Biochemist: The target is a C1q domain-containing protein from Mytilus galloprovincialis, with this sequence: MTIDSNRRLSELETNKSGRILQHQIYTNNQLMKLQKTYNASLKKIRGAGTLNGEQVVLMAHATFISSNVIQFNDVKLSFGINNLATSKSNGKFVCEKDGTYLVSVSLSIRLTDSDGAFCIQHNGALYSCTESPHGNEWHSYSTTIVMNLKKNDTVWVIHNSSVEKGRYSHFVIIKIY

The starting minibinder is: MSQEEFKKEKIKALYEKLEELREAVKKGEPMPLIQAGLIFVDQAIDILMDHFGDDDPDLNELYKEWRKVYKEVKQ

Structure prediction before any mutation:
Amino acid sequence: MTIDSNRRLSELETNKSGRILQHQIYTNNQLMKLQKTYNASLKKIRGAGTLNGEQVVLMAHATFISSNVIQFNDVKLSFGINNLATSKSNGKFVCEKDGTYLVSVSLSIRLTDSDGAFCIQHNGALYSCTESPHGNEWHSYSTTIVMNLKKNDTVWVIHNSSVEKGRYSHFVIIKIY
Amino acid sequence: MSQEEFKKEKIKALYEKLEELREAVKKGEPMPLIQAGLIFVDQAIDILMDHFGDDDPDLNELYKEWRKVYKEVKQ
């Protein structure tokens, strides 16, 4: 092989090293953002006052997205919820106990054509939307809000683009009182 | 910093957080705070698995510890 082949190999190795470093910086930034969101969530939980009420917790991952309603089917953590079957069938959390809830959504997505948004819906009405700019890169977008929910209220997440591609998109609901 | 050093540092911090949560359970700290911590660790593992792969053996061992702590909290 000639000098030309050796230069090509060196350029490929340099390019790979640069991509690895950029990915490491991105991952560290995502961990720092998560830490900030977590710290803010702790402050909201403590500021809500009582921590002795009925426990309600749901955390689920999205396994794939084939509709505007994001299907968080992979339940990783559940306390105090009697009927998960409805949420698993249509992607909508049904409130069983009146209270104040922390709701957190994180989407790991890549949008190639146009900017998007994901929205938390409460009883079919848009409650909170977060922009998800397009690009050729995976990005995580998250929001954490506080909602007052009554028994039989529904909460779900829509994205105005048809595909969520990240393996670690999360939906979290915690009753704080 | 190398990829292995980066992974080792982050995994160590998450093991320390899991032990902190285990101690919080023993101290009877409020469940919403403990549950928020479990969610934080799960989401951090997910971010690291997106970087290193979901078949990474060190991250899978950390996730096994997360599941162990989760079971103790649910009890």
């Amino acid at each position: 092989m000639t000098i030309d082949s050796n230069r090509r190999l060196s350029e490929l190795e340099t390019n790979k090293s640069g991509r690895i470093l950029q990915h490491q910086i991105y991952t560290n930034n995502q961990l720092m953002k998560l830490q900030k969101t977590y710290n803010a969530s702790l402050k909201k939980i403590r500021g809500a006052g009582t921590l002795n009420g009925e426990q309600v917790v749901l955390m689920a991952h999205a396994t794939f997205i084939s509709s505007n309603v994001i299907q968080f089917n992979d339940v990783k953590l559940s306390f105090g919820i009697n009927n998960l079957a409805t949420s698993k069938s249509n992607g909508k959390f049904v409130c069983e106990k009146d209270g104040t809830y922390l709701v957190s959504v994180s989407l790991s997505i890549r949008l190639t054509d146009s900017d998007g948004a994901f929205c938390i819906q409460h009883n079919g009405a848009l409650y909170s939307c977060t922009e998800s700019p397009h690009g050729n890169e995976w990005h995580s977008y998250s929001t954490t809000i506080v909602m007052n929910l009554k028994k039989n209220d529904t909460v779900w997440v829509i994205h105005n683009s048809s595909v969520e591609k990240g393996r670690y998109s999360h939906f979290v609901i915690i009753k704080i009182y | 910093m190398s990829q292995e050093e980066f992974k080792k540092e982050k995994i160590k911090a998450l093991y320390e957080k899991l032990e902190e949560l285990r101690e919080a359970v023993k101290k009877g700290e409020p469940m919403p705070l403990i549950q928020a911590g479990l969610i934080f660790v799960d989401q951090a593992i997910d971010i690291l698995m997106d970087h290193f792969g979901d078949d990474d053996p060190d991250l899978n061992e950390l996730y096994k510890e997360w599941r162990k702590v989760y079971k103790e909290v649910k009890q």

Structural biologist: Every structure here, and every gain, loss or tie, is computed rather than measured.

Biochemist: Is predicted binding preserved when the binder takes Gln35Glu and Ala44Gln?

Structural biologist: No, it's greatly reduced, with no reliable binding pose. Both sit in the binder's second helix, where Gln35 lay against the target's Val57 and Phe79, and Ala44 grazed its Leu31 and Leu34. Charge or polar bulk may suit those hydrophobic surfaces poorly.

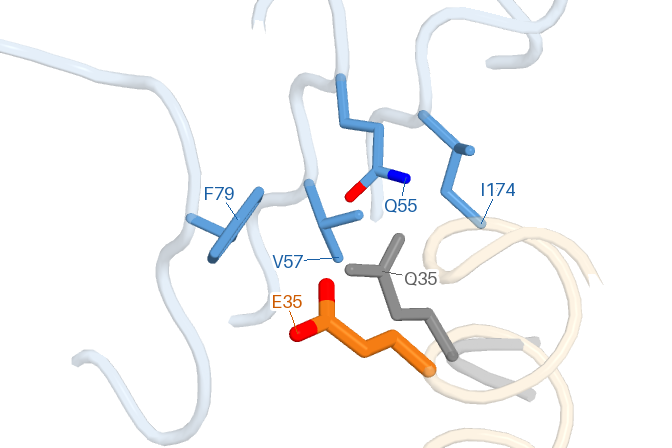
Gln35Glu near target Gln55, Val57 and Phe79, with the old side chain gray, the new one orange and target residues blue. These views use one predicted model apiece and draw its polar contacts as dashes; only those that persist from model to model count as bonds in the text.

Biochemist: With Leu48Ile and His51Leu, is modelled binding tightened or loosened?

Structural biologist: Much loosened, and the placement becomes uncertain. Leu48 was marginal, but His51 met the target's His23, Gln24 and Thr27, hydrogen-bonding to that threonine. Leucine cannot make this bond, which may explain the loss.

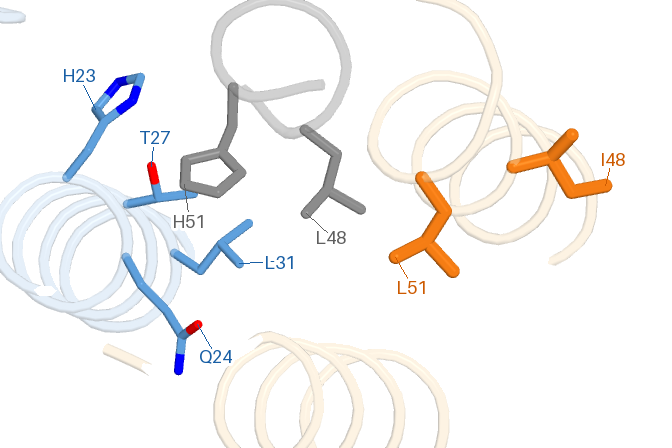
His51Leu and Leu48Ile overlaid on the earlier pose, near target His23, Gln24, Thr27 and Leu31.

Biochemist: Are Lys17Arg and Phe40Gln harmful or helpful to the predicted complex?

Structural biologist: Very harmful; no dependable pose emerges. Lys17, in the first helix, hydrogen-bonded to the target's Tyr38, while Phe40, in the second, covered target Leu34, Gln35 and Tyr38. Arginine keeps the charge, so I suspect the missing ring.

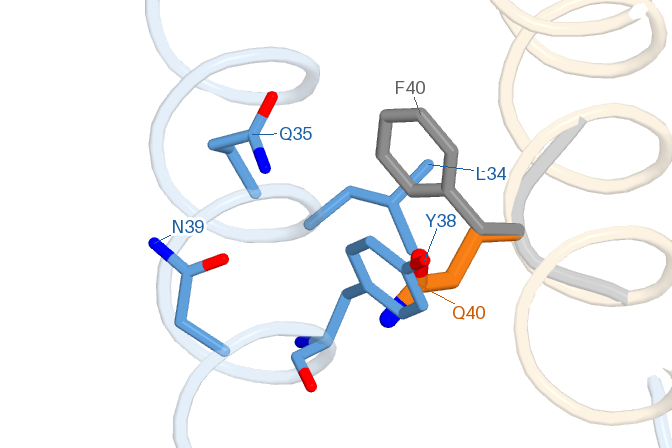
Phe40Gln overlaid on the earlier pose, near target Leu34, Gln35 and Tyr38.

Biochemist: Does predicted binding survive Lys10Arg with Phe40Thr?

Structural biologist: No, it falls sharply, leaving the arrangement unresolved. Lys10 hydrogen-bonded to the target's Asn28 and touched its Leu31. Arginine might disturb that, and threonine is probably too small to replace the phenyl ring.

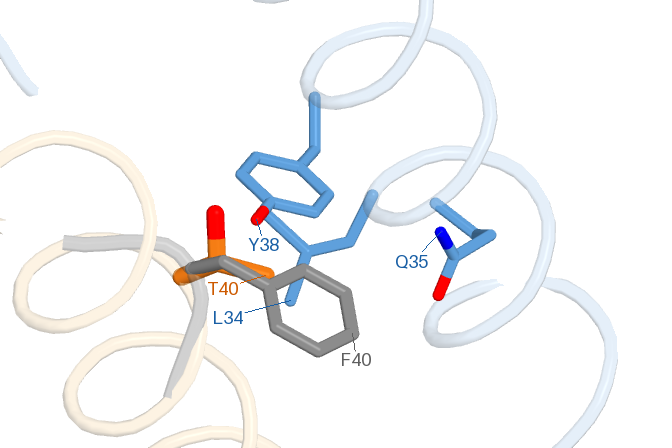
Phe40Thr near target Leu34, Gln35 and Tyr38.

Biochemist: Do Met1Arg and Asp50Met tighten or loosen the modelled complex?

Structural biologist: Seemingly neither. The binder's first residue still brushes target Gln24, and Met50 rests on target Tyr168 as aspartate did, suggesting that this contact needs no charge. The starting design remains the current lead.

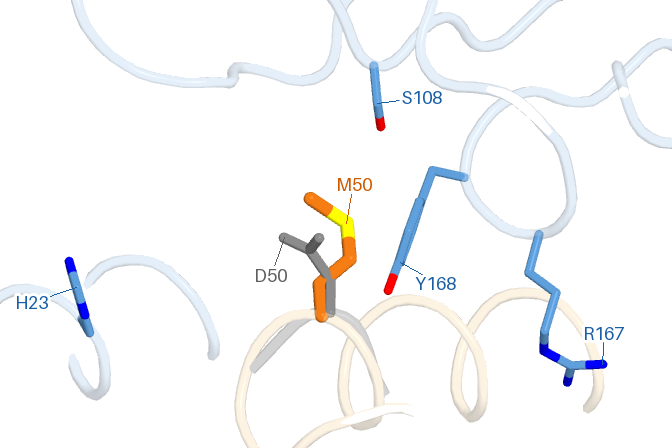
Asp50Met near target Arg167 and Tyr168.

Biochemist: Do Pro30Ser and Phe40Lys harm or help?

Structural biologist: They're predicted to do great harm, with no convincing placement. Pro30, in a binder loop, touched the target's Leu51. Serine may loosen that loop, while lysine puts a charge where Phe40 made hydrophobic contacts.

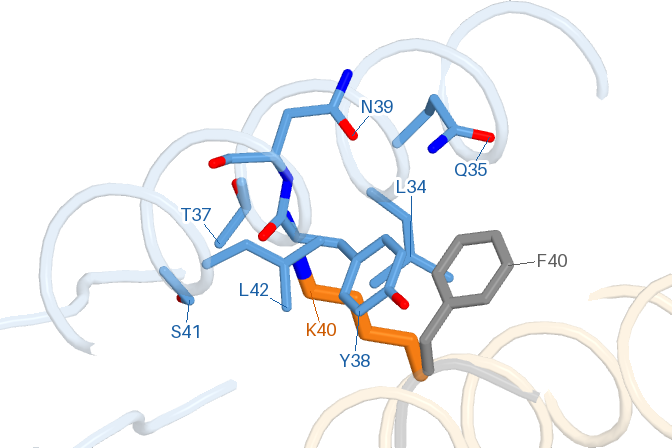
Phe40Lys overlaid on the earlier pose, near target Leu34, Gln35 and Tyr38.

Biochemist: Is predicted binding preserved with Pro32Gly and Phe40Lys?

Structural biologist: No, it's far weaker, again without a trustworthy pose. Pro32, early in the second helix, also touched target Leu51, and glycine removes its ring. The recurring loss of Phe40 is suggestive, though never isolated.

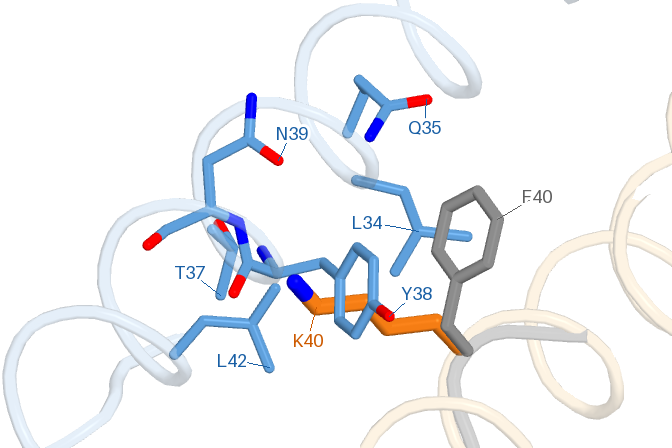
Phe40Lys overlaid on the earlier pose, beside target Leu34, Tyr38 and Leu42.

Biochemist: With Asp46Ala and Leu48Tyr, is the modelled grip tighter or looser?

Structural biologist: About the same. Ala46 keeps contact with target Tyr168 but loses aspartate's hydrogen bond to target His61. Tyr48 settles onto the target's Thr27 and Leu31, which leucine only grazed, while binder Lys10 and Ile47 leave that Leu31. Gains and losses may cancel.

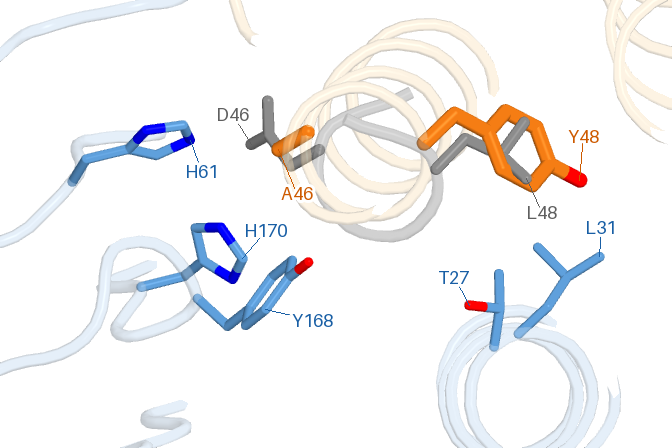
Asp46Ala and Leu48Tyr near target Thr27, Leu31, His61 and Tyr168.

Biochemist: Are Gly37Leu and Leu48Phe harmful or helpful?

Structural biologist: Harmful, the predictions say. Leu37 presses on target Tyr38, which glycine scarcely reached, and Phe48 on target Thr27 and Leu31. But binder Lys17 loses its hydrogen bond to Tyr38. Since a ring at 48 was tolerated before, crowding at 37 is plausible.

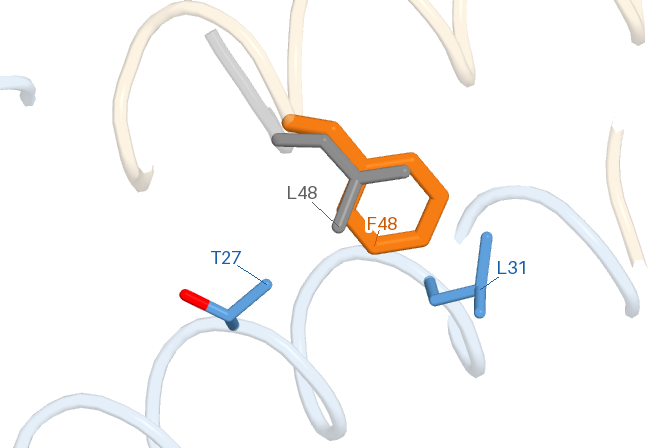
Leu48Phe near target Thr27 and Leu31.

Biochemist: Does predicted binding hold up with Phe40Leu and Trp66Tyr?

Structural biologist: No, it's reduced. Leu40 keeps the target's Leu34 and Tyr38 but loses its Gln35. In the third helix, Tyr66 hardly reaches target Leu77, where tryptophan sat firmly. Both smaller side chains seem to cover too little.

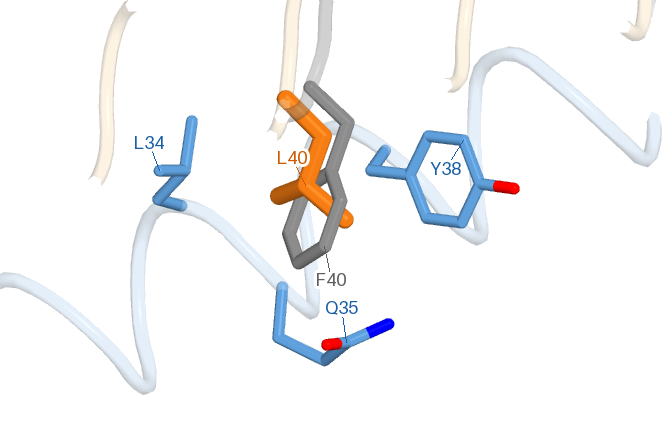
Phe40Leu near target Leu34, Gln35 and Tyr38.

Biochemist: Do Gln3Glu and Asp46Glu tighten or loosen modelled binding?

Structural biologist: They tighten it, by the look of it. Glu3 keeps contact with target Ile20 and adds a hydrogen bond to target Gln24. Glu46 trades the target's His61 and Tyr168 for a salt bridge and backbone hydrogen bond with its Arg167, presumably through longer reach. Either could be responsible, and both enter the current lead.

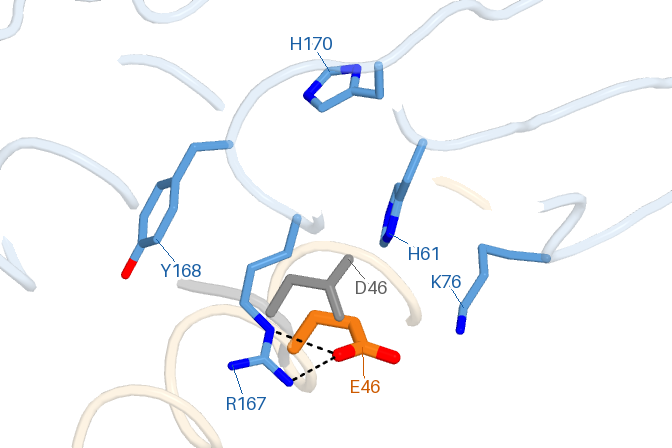
Asp46Glu near target His61, Arg167 and Tyr168.

Biochemist: Are Asp50Ile and Val73Phe harmful or helpful?

Structural biologist: Neither; the prediction is roughly neutral, so the lead stays. Asp50 now had a salt bridge to target Arg167 and a hydrogen bond to target Tyr168. Ile50 merely leans on that tyrosine, so those bonds appear dispensable. Val73 grazed target Gln55, and Phe73 finds no stable partner.

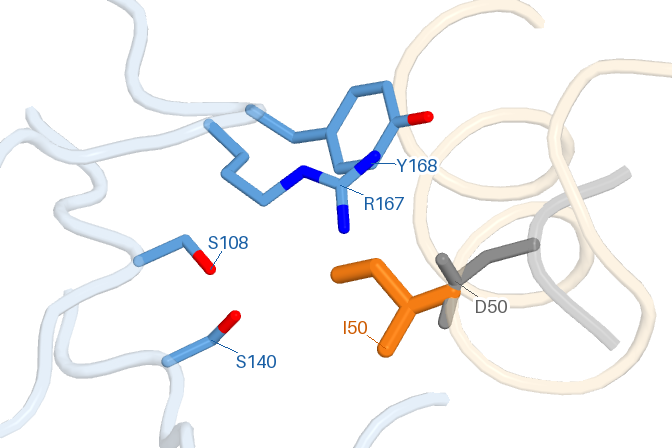
Asp50Ile near target Arg167 and Tyr168.

Biochemist: Is predicted binding preserved with Glu29Asp and Asp42Leu?

Structural biologist: Preserved and improved, so both join the current lead. Loop position 29 has no lasting target contact either way. Leu42 nestles against the target's Met59, which aspartate only skimmed, and that hydrophobic match is the likelier cause. Binder Glu46 meanwhile swaps its salt bridge for a hydrogen bond to target His61.

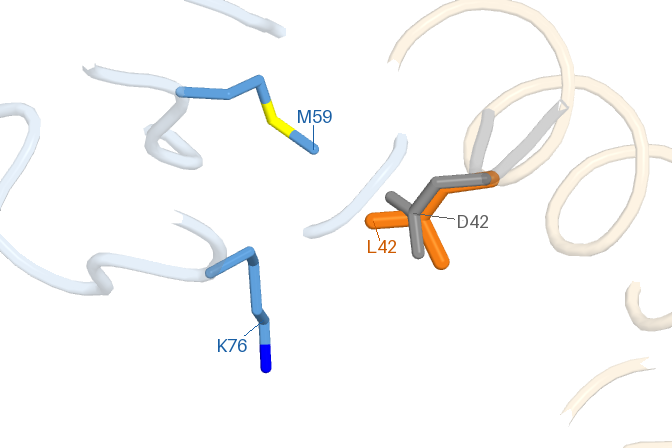
Asp42Leu near target Met59 and Lys76.

Biochemist: With Met1Phe and Gln35Arg, is modelled binding tightened or loosened?

Structural biologist: Loosened, it seems. Position 1 keeps its backbone hydrogen bond to target Gln24. Arg35 retains target Val57 and reaches Phe79, but lacks glutamine's hydrogen bond to target Gln55, and binder residues 30 to 32 shed contacts. As with glutamate, charge may fit badly here.

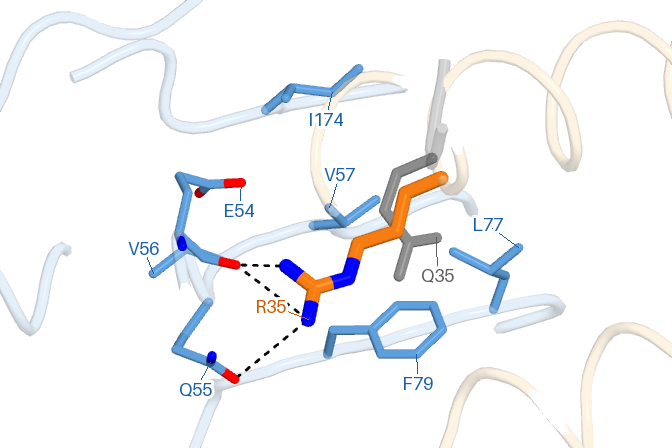
Gln35Arg near target Gln55, Val57 and Phe79.

Biochemist: Do Met49Lys and Lys71Glu harm or help the predicted complex?

Structural biologist: They help, and both pass into the current lead. Position 49 only skirts target Arg167 before and after, and 71 has no persistent partner, so their own contacts don't explain it. Elsewhere, binder Ile39 gains target Leu77, Leu42 gains target Lys76, and Gln43 replaces Glu46 in hydrogen-bonding to target His61.

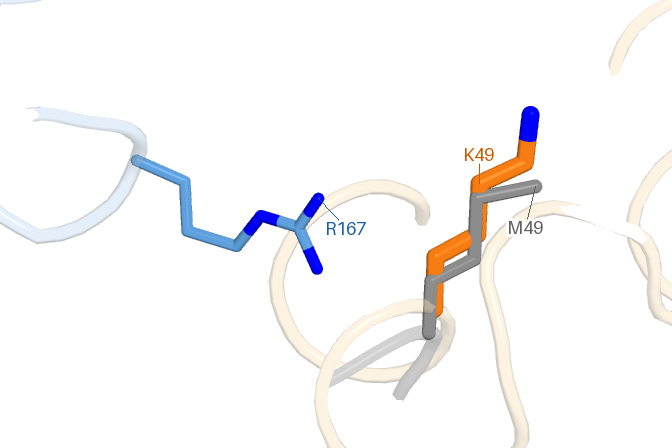
Met49Lys near target Arg167.

Biochemist: Is predicted binding preserved with Ala36Gly and Asp50Ser?

Structural biologist: No, it's reduced. Gly36 lacks the methyl that rested on target Tyr38, and may destabilize the helix. Ser50 keeps the hydrogen bond to target Tyr168 but stops packing against it and Arg167. Methionine and isoleucine were tolerated there, so bulk may matter more than charge.

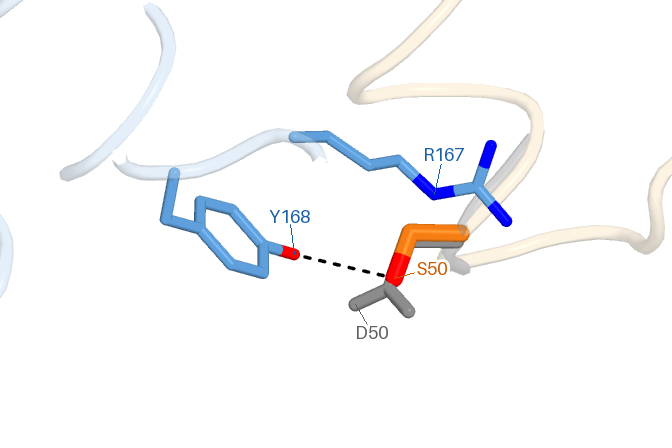
Asp50Ser near target Arg167 and Tyr168.

Biochemist: Which design comes out best overall?

Structural biologist: The one carrying Gln3Glu, Glu29Asp, Asp42Leu, Asp46Glu, Met49Lys and Lys71Glu, predicted to bind far better than the start, with a confidently modelled interface: MSEEEFKKEKIKALYEKLEELREAVKKGDPMPLIQAGLIFVLQAIEILKDHFGDDDPDLNELYKEWRKVYEEVKQ

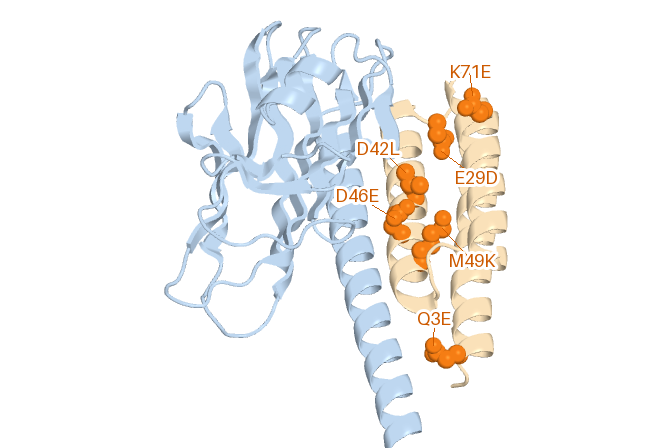
The whole final complex, with the target pale blue, the binder pale orange and side chains differing from the start as orange spheres.

Biochemist: So what does this target want from a binder?

Structural biologist: The predictions favor a second helix that lays hydrophobic side chains along the target: Ala36 and aromatic Phe40 against its Tyr38, Ile39 and Leu42 against its Met59, and Ile47 against its Leu31 and Leu34. From the third helix, large Trp66 covers target Leu77.

Around these they favor polar partners: binder Glu3 for target Gln24, Lys10 for Asn28, Lys17 for Tyr38, neutral Gln35 for Gln55, Gln43 for His61, His51 for Thr27, and Glu46 for Arg167, whose salt bridge is present in the final model. Binder position 50 accepts several side chains that can pack against target Tyr168.

They argue against replacing Phe40 with smaller or polar residues, charging position 35, enlarging Gly37, removing His51's hydrogen bond, or trimming positions 36 and 66. Since substitutions always came in pairs, each single-position preference remains an inference.